# Changing an antibody Fv against rubredoxin

The target is rubredoxin from Pseudomonadota: MTTYMNAWQCIGCGKIEGPRPCIGICQDRQVQFVYAAEFDELQAQAQRLQQRAEELEAVLRQLAGTTPRSGEWERSYRALQERARKALATPAGEQA

The starting Fv, numbered sequentially along each chain, is: VH: QVQLQQPGAELVKPGASVKLSCKASGYTSTVSYMHWVKQRPGRGLEWIGRIYDSSGYTKYNEKFKSKATLTVDKPSSTAYMQLSSLTSEDSAVYYCARLDITAGTNELYWGQGTTLTVSS VL: QAVVTQESALTTSPGETVTLTCRSSTGDDLDLYIVNWVQEKPDHLFTGLIGGNNKRMPGVPARFSGSLIGDKAALTITGAQTEDEAIYFCALWNFLDMVFGGGTKLTVL

Modelled complex:
């Protein structure tokens, strides 16, 4: 099954028909569609990927944007390392 | 100077929805979040969620996931929060707060708040 | 979800130094947070005082300073003035979520 389906849309009234041209004087244009369920699944996947990207970015920005006090560098390194390990866990929620 | 403009008040009936606006101006940062915060009578601030200005992607406090929807209109520099299925528990002052996260300073700028009253 | 603790109220006098504190109830390493301090005055006038790493926001008087003291974030007002009577919130940003303290009401007598 293809990701896109071809159809025809009448440029005058906007009616959308399957893979047959309009009969008569109306002009059609070819358009493409996807099933709503397939679109919704792709949107959900995109949202999950964006959330993961934000979690990874947060660790990087935390590392780049903070400076521990003198004497606190080991504590902060270990906290960042733990956060990074959690963020790098597989998409199935497995943690390192 | 960063300014965030919010309407002063909204009066709505239970069960309805409302869309609160927050217009930003005067900023130079290219990396920012717009946060939304609820203040109930008494004291305390509750974080509702945030929207990343450039991408439009959101993160919500779990408590507010079914209540609030955050959007942004980039051309008008206006952020929106829609609150649905309003109850008296939603009566509060709602603030937008812009967090600029460019290197050096992490500046937080506040709107003046919108007082939402949910009453029959 | 982390809980942030602040003093509920403090009283000081004009000219005195007062320190407001903010800590995470979960013992988070505050060196890895961006700690912001916000002043609320009457009519819901919110003003950012301290941005990350103790930086004063533009136009904020020099008497306000932010720091970390042990496991707490601190807002110090050196030489308090009567106009500093307000509610002060800390906001902790971990680059993903923001958490607010309950606020400290500062009275200047």
């Amino acid at each position: 099954m293809t990701t896109y389906m071809n159809a025809w849309q009448c440029i005058g009234c906007g009616k959308i028909e399957g893979p047959r041209p309009c009969i008569g004087i109306c002009q059609d244009r070819q358009v493409q569609f996807v099933y709503a369920a397939e679109f919704d699944e792709l949107q959900a996947q995109a949202q999950r990927l964006q959330q993961r990207a934000e979690e990874l970015e947060a660790v990087l920005r935390q590392l780049a944007g903070t400076t521990p006090r003198s004497g606190e560098w080991e504590r902060s390194y270990r906290a960042l390392q733990e956060r990074a390990r959690k963020a790098l866990a597989t998409p199935a929620g497995e943690q390192a | 100077q960063v300014q965030l403009q919010q309407p002063g008040a909204e009066l709505v009936k239970p069960g309805a929805s409302v869309k609160l606006s927050c217009k930003a101006s005067g900023y130079t940062s290219t990396v920012s979040y717009m946060h939304w915060v609820k203040q109930r009578p008494g004291r305390g601030l509750e974080w509702i969620g945030r929207i990343y200005d450039s991408s439009g992607y959101t993160k919500y406090n779990e408590k507010f996931k079914s209540k609030a929807t955050l959007t942004v209109d980039k051309p008008s520099s206006t952020a929106y929060m829609q609150l649905s299925s309003l109850t008296s528990e939603d009566s509060a002052v709602y603030y937008c707060a812009r967090l600029d996260i460019t290197a050096g300073t992490n500046e937080l700028y506040w709107g003046q708040g919108t007082t939402l009253t949910v009453s029959s | 979800q982390a809980v942030v603790t602040q003093e509920s109220a403090l009283t000081t006098s004009p000219g005195e130094t007062v320190t407001l504190t903010c800590r995470s109830s979960t013992g988070d390493d505050l060196d890895l947070y961006i700690v912001n301090w916000v002043q609320e005055k009457p009519d819901h006038l919110f003003t950012g005082l301290i941005g990350g790493n103790n930086k004063r926001m533009p136009g904020v008087p020099a008497r306000f300073s932010g720091s970390l003291i042990g496991d707490k974030a601190a807002l110090t007002i050196t030489g308090a003035q009567t106009e500093d009577e307000a509610i002060y919130f800390c906001a902790l940003w971990n680059f993903l979520d923001m958490v607010f303290g309950g606020g400290t009401k500062l009275t200047v007598l």

All structures and effects here come from computational prediction, and none has been confirmed by experiment.

## VH Y57V, VH A103I and VL D29V

Is this mutant predicted to attach to the target better than the starting design?

Yes, it attaches better in the model and becomes the baseline. VH Y57 lies against the target's Q50, whereas the smaller valine also meets Q51 and E54 on that helix. VL V29 gives up aspartate's hydrogen bond to the target's S76 but rests against both R75 and S76, and nearby VL D31 gains contact with E72. VH 103 has no lasting contact as either residue. A closer fit of the valines may help, but no single change can take the credit.

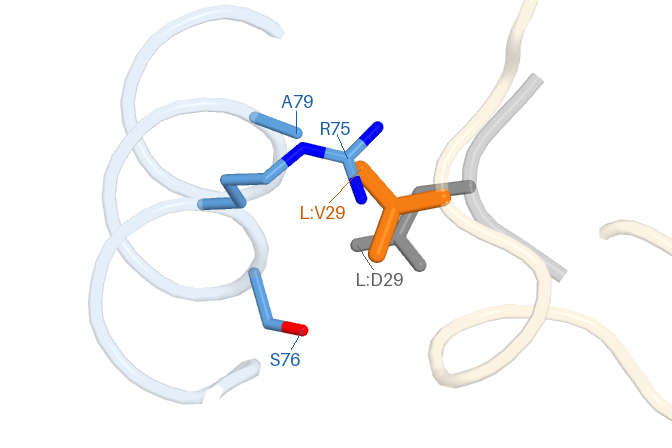
VL D29V beside the target's R75, S76 and A79, with the old side chain gray, the new one orange and target residues blue. Each close-up shows one of several predicted models, with close polar atoms joined by dashes; the discussion ignores those that don't recur across predictions.

## VL Y33F

Does VL Y33F leave the target more firmly bound in the model than the baseline does?

No, about as firmly, so the baseline stands. Tyrosine and phenylalanine at this CDR-L1 position both just graze the target's T66, which suggests that the hydroxyl contributes little.

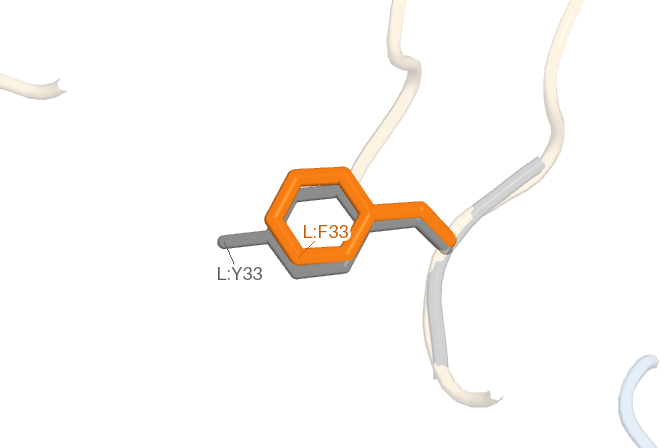
VL Y33F, with no target residue near enough to be drawn.

## VL N94F

Going by predicted binding, is VL N94F one to keep or toss?

Toss it, as predicted binding worsens sharply. VL N94, in CDR-L3, hydrogen-bonds to the target's R83 through its backbone, and the mutant has no reliable placement on the target. Phenylalanine has the same backbone atoms, so its bulk may instead disturb the loop that presents them.

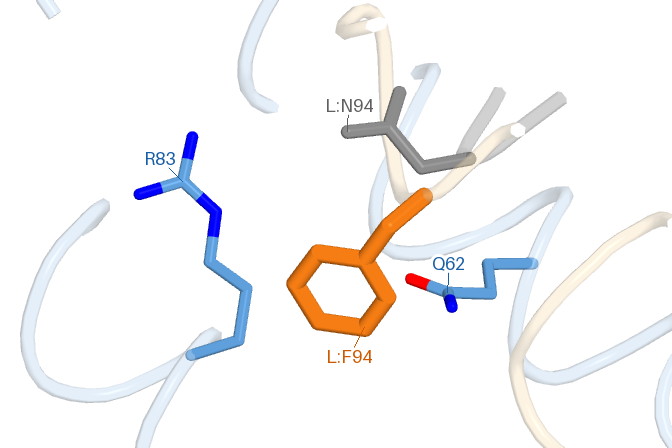
VL N94F with the target's Q62 and R83.

## VL L32F

Does VL L32F reduce the predicted affinity?

Yes, it reduces it greatly, and the change is dropped. VL L32 nestles among the target's Q62, S76, A79 and L80, with a backbone hydrogen bond to Q62. Branched leucine may suit this partly hydrophobic spot better than a flat ring, but the mutant's pose is too uncertain to show why.

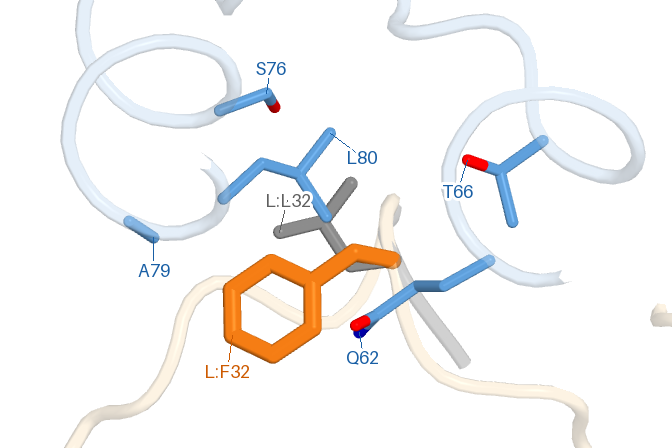
VL L32F among the target's Q62, T66, S76, A79 and L80.

## VH V57F and VL Y33D

Would this pair be expected to mature affinity?

No, it erodes predicted affinity and is left behind. VH F57 meets only the target's Q50, as tyrosine did, losing valine's contacts with Q51 and E54. VL D33 trades a glancing touch on T66 for a salt bridge to R83. Elsewhere, VH I101 gains a backbone hydrogen bond to R61, VH I103 reaches A64 and VL D28 pairs with R75, but VL V29 leaves R75 and S76, and VL D31 leaves E72. The lost close fit may outweigh the new bonds, though the two changes cannot be judged separately.

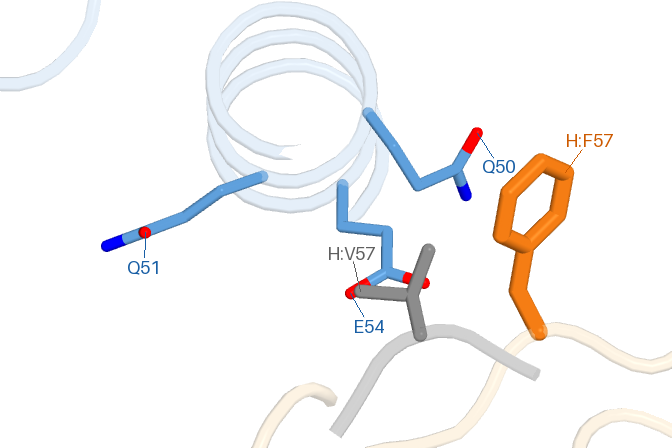
VH V57F beside the target's Q50, Q51 and E54.

## VL V29L, L32P and F95L

With these three changes, is the Fv predicted to attach better than before?

No, it attaches far less well in the model, which finds no dependable pose, and the baseline stays. VL F95 normally spreads across the target's A58, R61, Q62 and T66, a surface that leucine may cover less fully. Proline at VL 32 restricts a backbone that bonds to Q62, while leucine at VL 29 adds bulk beside R75 and S76. Any of these could contribute.

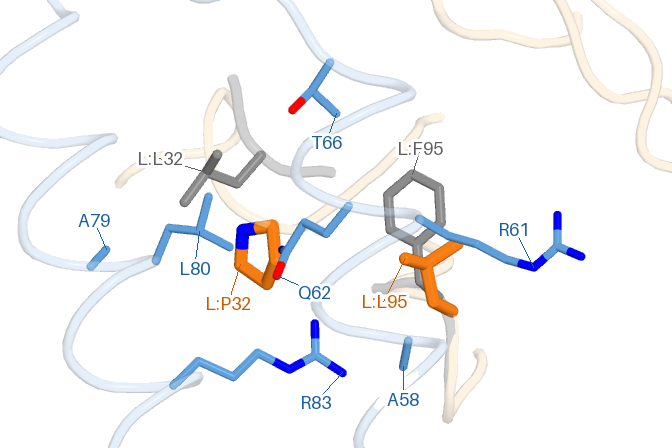
VL F95L and L32P laid onto the baseline's pose, near target residues including A58, R61, Q62 and L80.

## VH Y52F and VL Y33R

Is the target expected to be held more firmly by this mutant than by the baseline?

No, much less firmly, and neither change is kept. VH Y52, in CDR-H2, leans on the target's E54, and phenylalanine removes its hydroxyl from a charged neighborhood. Arginine at VL 33 may bring positive charge too near the target's R83, which aspartate reached from there. With no trustworthy pose, both explanations remain guesses.

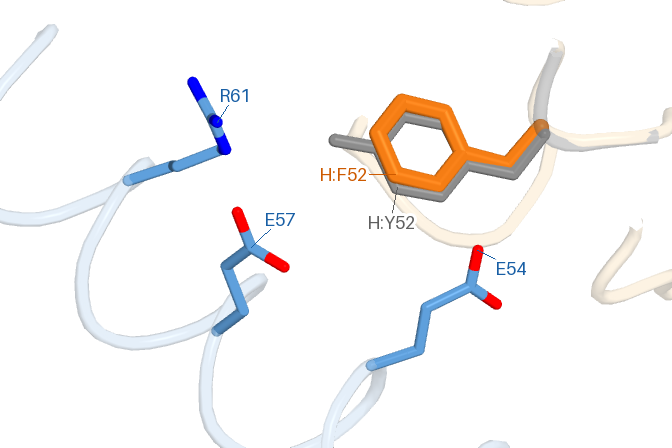
VH Y52F laid onto the baseline's pose, beside the target's E54, E57 and R61.

## VL Y33F and N94R

On predicted binding, should this pair be kept or tossed?

Tossed, because predicted binding is far worse, with no convincing pose. VL Y33F alone makes little difference, so suspicion falls on VL N94R. It puts a long, positive side chain where the backbone bonds to the target's R83, also positive. Phenylalanine fares badly here too, so size may matter as well as charge.

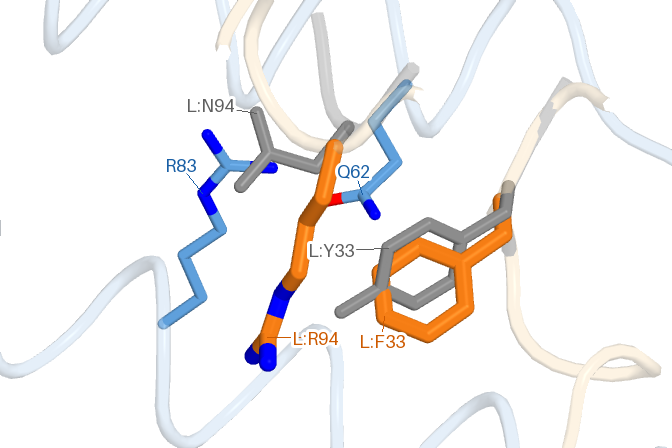
VL N94R and Y33F laid onto the baseline's pose, with the target's Q62 and R83.

## VL V29T, I34N and F95L

Do these changes lower the computed affinity?

Yes, steeply, so the baseline is unchanged. Threonine makes VL 29 more polar where it meets the target's R75 and S76, and asparagine replaces VL I34, which only brushes G65 and T66. VL 95 again loses its ring. All three reduce nonpolar surface, a plausible cost, but no clear pose emerges to locate the damage.

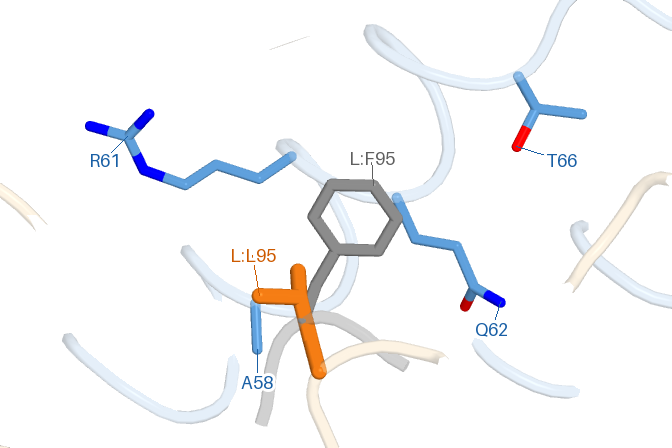
VL F95L with the target's A58, R61, Q62 and T66.

## VL L96T

Would VL L96T count as an affinity-maturing change in the model?

Yes, it raises predicted affinity, and this mutant becomes the baseline. Leucine at this CDR-L3 position rests on the target's A58. Threonine gives that up and forms a hydrogen bond to R83. A small hydroxyl-bearing side chain is a natural partner for arginine, and the bond is probably worth more than the lost nonpolar contact.

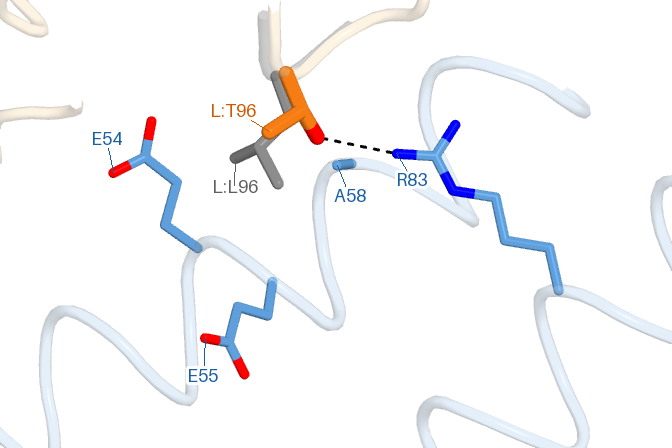
VL L96T with the target's E54, E55, A58 and R83.

## VL F95I

Is the Fv predicted to attach better after VL F95I?

No, it attaches far less well in the model and has no reliable pose, so phenylalanine stays. Isoleucine is also hydrophobic, which suggests that the surface formed by the target's A58, R61, Q62 and T66 calls for the breadth of a ring. That fits both mutants carrying leucine here, and this time the position is tested alone.

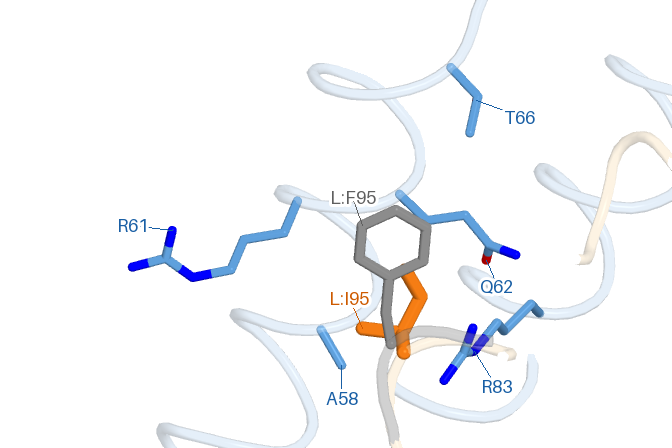
VL F95I laid onto the baseline's pose, with the target's A58, R61, Q62, T66 and R83.

## VL V29T, D31G and L32Q

Does the model have this mutant gripping the target more firmly than the baseline?

No, far less firmly, and it is set aside. VL D31 lies along the target's loop at P68, R69 and E72. Although close to the like-charged E72, it makes a salt bridge with R69 and a hydrogen bond to that residue's backbone. Glycine removes the side chain, while the other changes make VL 29 and 32 polar. The pose becomes uncertain, and the blame cannot be divided.

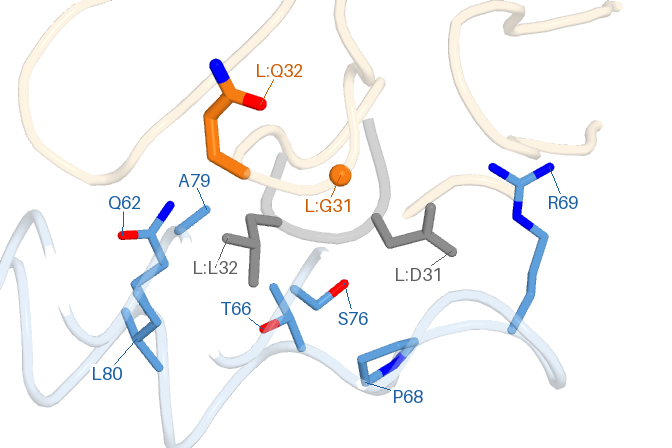
VL D31G and L32Q laid onto the baseline's pose, near target residues including Q62, P68, R69 and L80.

## VL L32G, I34Q and N94D

Judged by predicted binding, is this trio a keep or a toss?

A toss, since predicted binding drops heavily and no credible pose remains. Glycine removes the side chain that VL 32 sets against the target's Q62, S76 and L80, a likely cost. Glutamine alters VL 34 at the fringe near G65 and T66, and aspartate adds negative charge at VL 94 near R83. Their individual effects are hidden in the combination.

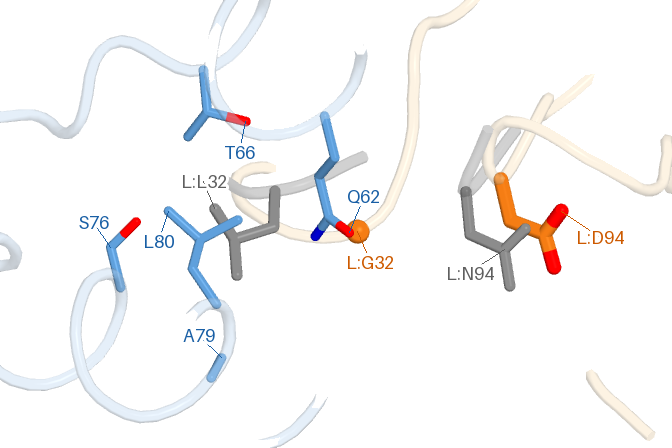
VL L32G and N94D, with the target's Q62, T66, S76, A79 and L80.

## VH V57T, VL D31P and VL L32M

Does this combination reduce the predicted affinity?

Yes, by a wide margin, and it is discarded. Proline at VL 31 cannot form a salt bridge with the target's R69 and may reshape CDR-L1. Methionine at VL 32 stays hydrophobic but lacks leucine's branch, and threonine adds a hydroxyl at VH 57, which faces Q50, Q51 and E54. The model cannot place the mutant with confidence, so the cause stays open.

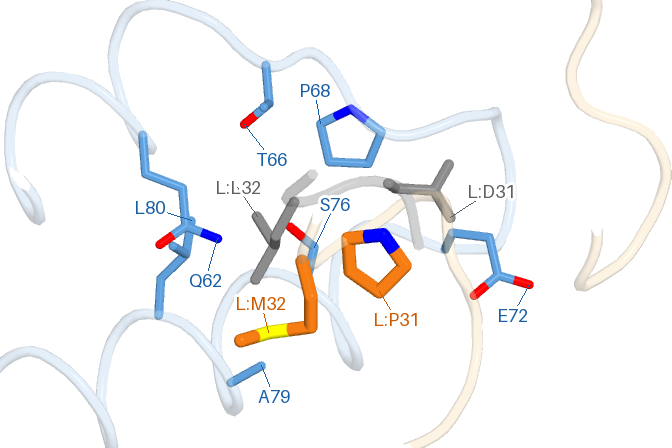
VL D31P and L32M near target residues including Q62, P68, E72 and L80.

## VH Y52R and VL N94D

Would these two changes be predicted to mature affinity?

Yes, predicted affinity rises, and both enter the baseline. VH Y52, which by this stage hydrogen-bonds to the target's R61, gives way to an arginine that lies against E54 and forms salt bridges with E54 and E57, despite the like-charged R61 nearby. VH R50 loses its own bridge to E54, while VH S55 gains contact with Q50 and VH I101 a backbone hydrogen bond to R61.

VL D94 keeps the backbone hydrogen bond to the target's R83 and is about the size of asparagine. Matching charges is a plausible reason for the gain, though neither change is tested alone.

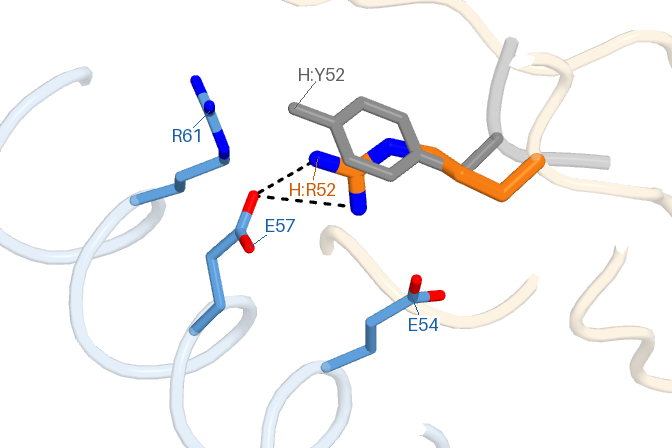
VH Y52R beside the target's E54, E57 and R61.

## VH S55T

Does the Fv attach better in the model after VH S55T?

No, about as before, so serine stays. Both side chains carry a hydroxyl, and both residues hydrogen-bond to the target's E54. Threonine loses the contact with Q50, while VH Y33 gains a hydrogen bond and close contact with E54, and VH R50 recovers its salt bridge there. The gains and the loss appear to cancel.

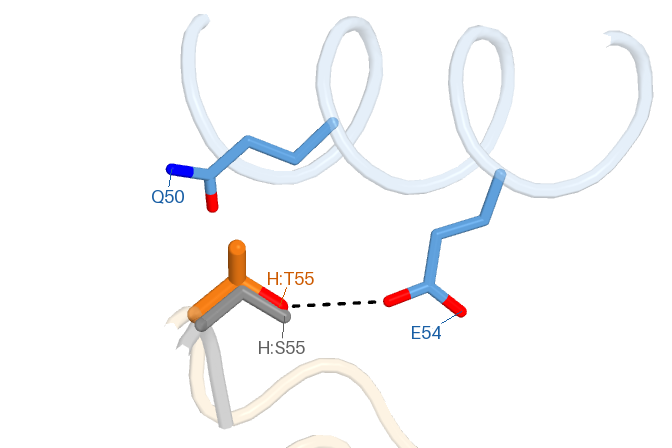
VH S55T with the target's Q50 and E54.

## VH S55K and VL D94Y

Is this mutant expected to hold the target more firmly than the baseline?

No, much less firmly, and it is not kept. VH K55 loses serine's contacts with the target's Q50 and E54, even though its charge might seem to suit glutamate. VL Y94 no longer bonds to R83. VL F95 shifts from R61 and T66 toward V59, and VH I101 loses its hydrogen bond to R61. Bulk at VL 94 may again be distorting CDR-L3, though the lysine could share the blame.

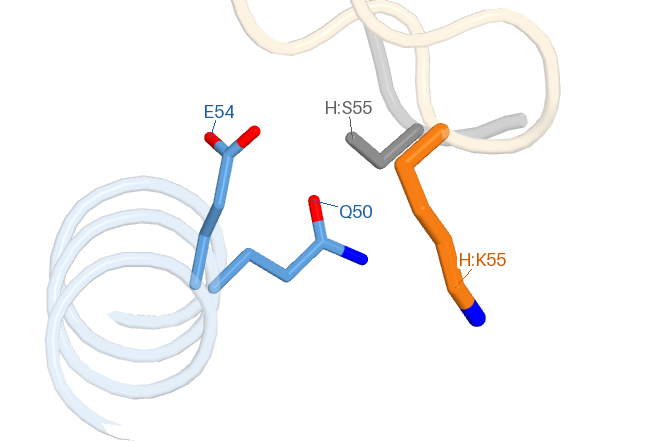
VH S55K with the target's Q50 and E54.

## VL L32F and T96R

Keep or toss this pair, as far as predicted binding goes?

Toss it, for predicted binding is far worse. VL R96 replaces threonine's hydrogen bond to the target's R83 with a close meeting of like charges, and VH I101 no longer rests against R61. VL F32 retains leucine's contacts with Q62, S76, A79 and L80, so these do not explain its poor showing alone. Repulsion is plausible, but that earlier result leaves arginine's share unclear.

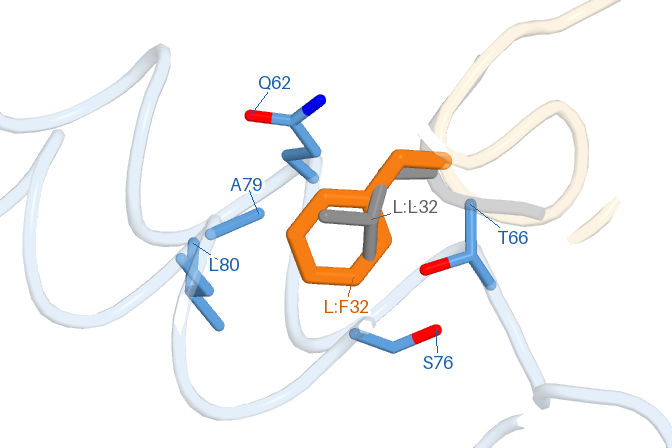
VL L32F among the target's Q62, T66, S76, A79 and L80.

## The resulting Fv

Which design comes out best?

It is the one carrying VH Y52R, Y57V and A103I with VL D29V, N94D and L96T. It is predicted to bind far better than the starting design, with moderate confidence in the modelled interface.

Its sequence is: VH: QVQLQQPGAELVKPGASVKLSCKASGYTSTVSYMHWVKQRPGRGLEWIGRIRDSSGVTKYNEKFKSKATLTVDKPSSTAYMQLSSLTSEDSAVYYCARLDITIGTNELYWGQGTTLTVSS VL: QAVVTQESALTTSPGETVTLTCRSSTGDVLDLYIVNWVQEKPDHLFTGLIGGNNKRMPGVPARFSGSLIGDKAALTITGAQTEDEAIYFCALWDFTDMVFGGGTKLTVL

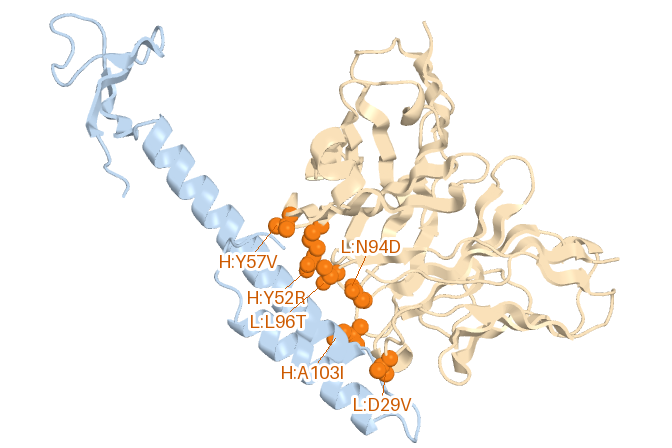
The whole final complex, with the target pale blue, the Fv pale orange and the side chains that differ from the start as orange spheres.

## What the target wants from a binder

What do the predictions favor?

They favor leucine at VL 32, against the target's Q62, S76, A79 and L80, and phenylalanine at VL 95, across A58, R61, Q62 and T66. Every mutant altering either fares far worse, including single changes that stay hydrophobic.

Around the target's R83, they favor small polar or acidic residues: threonine at VL 96 and asparagine or aspartate at VL 94. The target's R69 pairs with aspartate at VL 31, a position changed only alongside others, while VL V29 lies against R75 and S76.

Along the helix from the target's Q50 to R61, the favored arrangement has arginine at VH 52 for E54 and E57, serine or threonine at VH 55 for E54, and compact valine at VH 57, with VH I101 against R61. Support for VH 52, VH 57 and VL 29 comes only from combined changes.

The predictions argue against bulky side chains at VL 94, positive charge facing the target's R83, and swapping VL L32 or F95 for residues that merely look similar.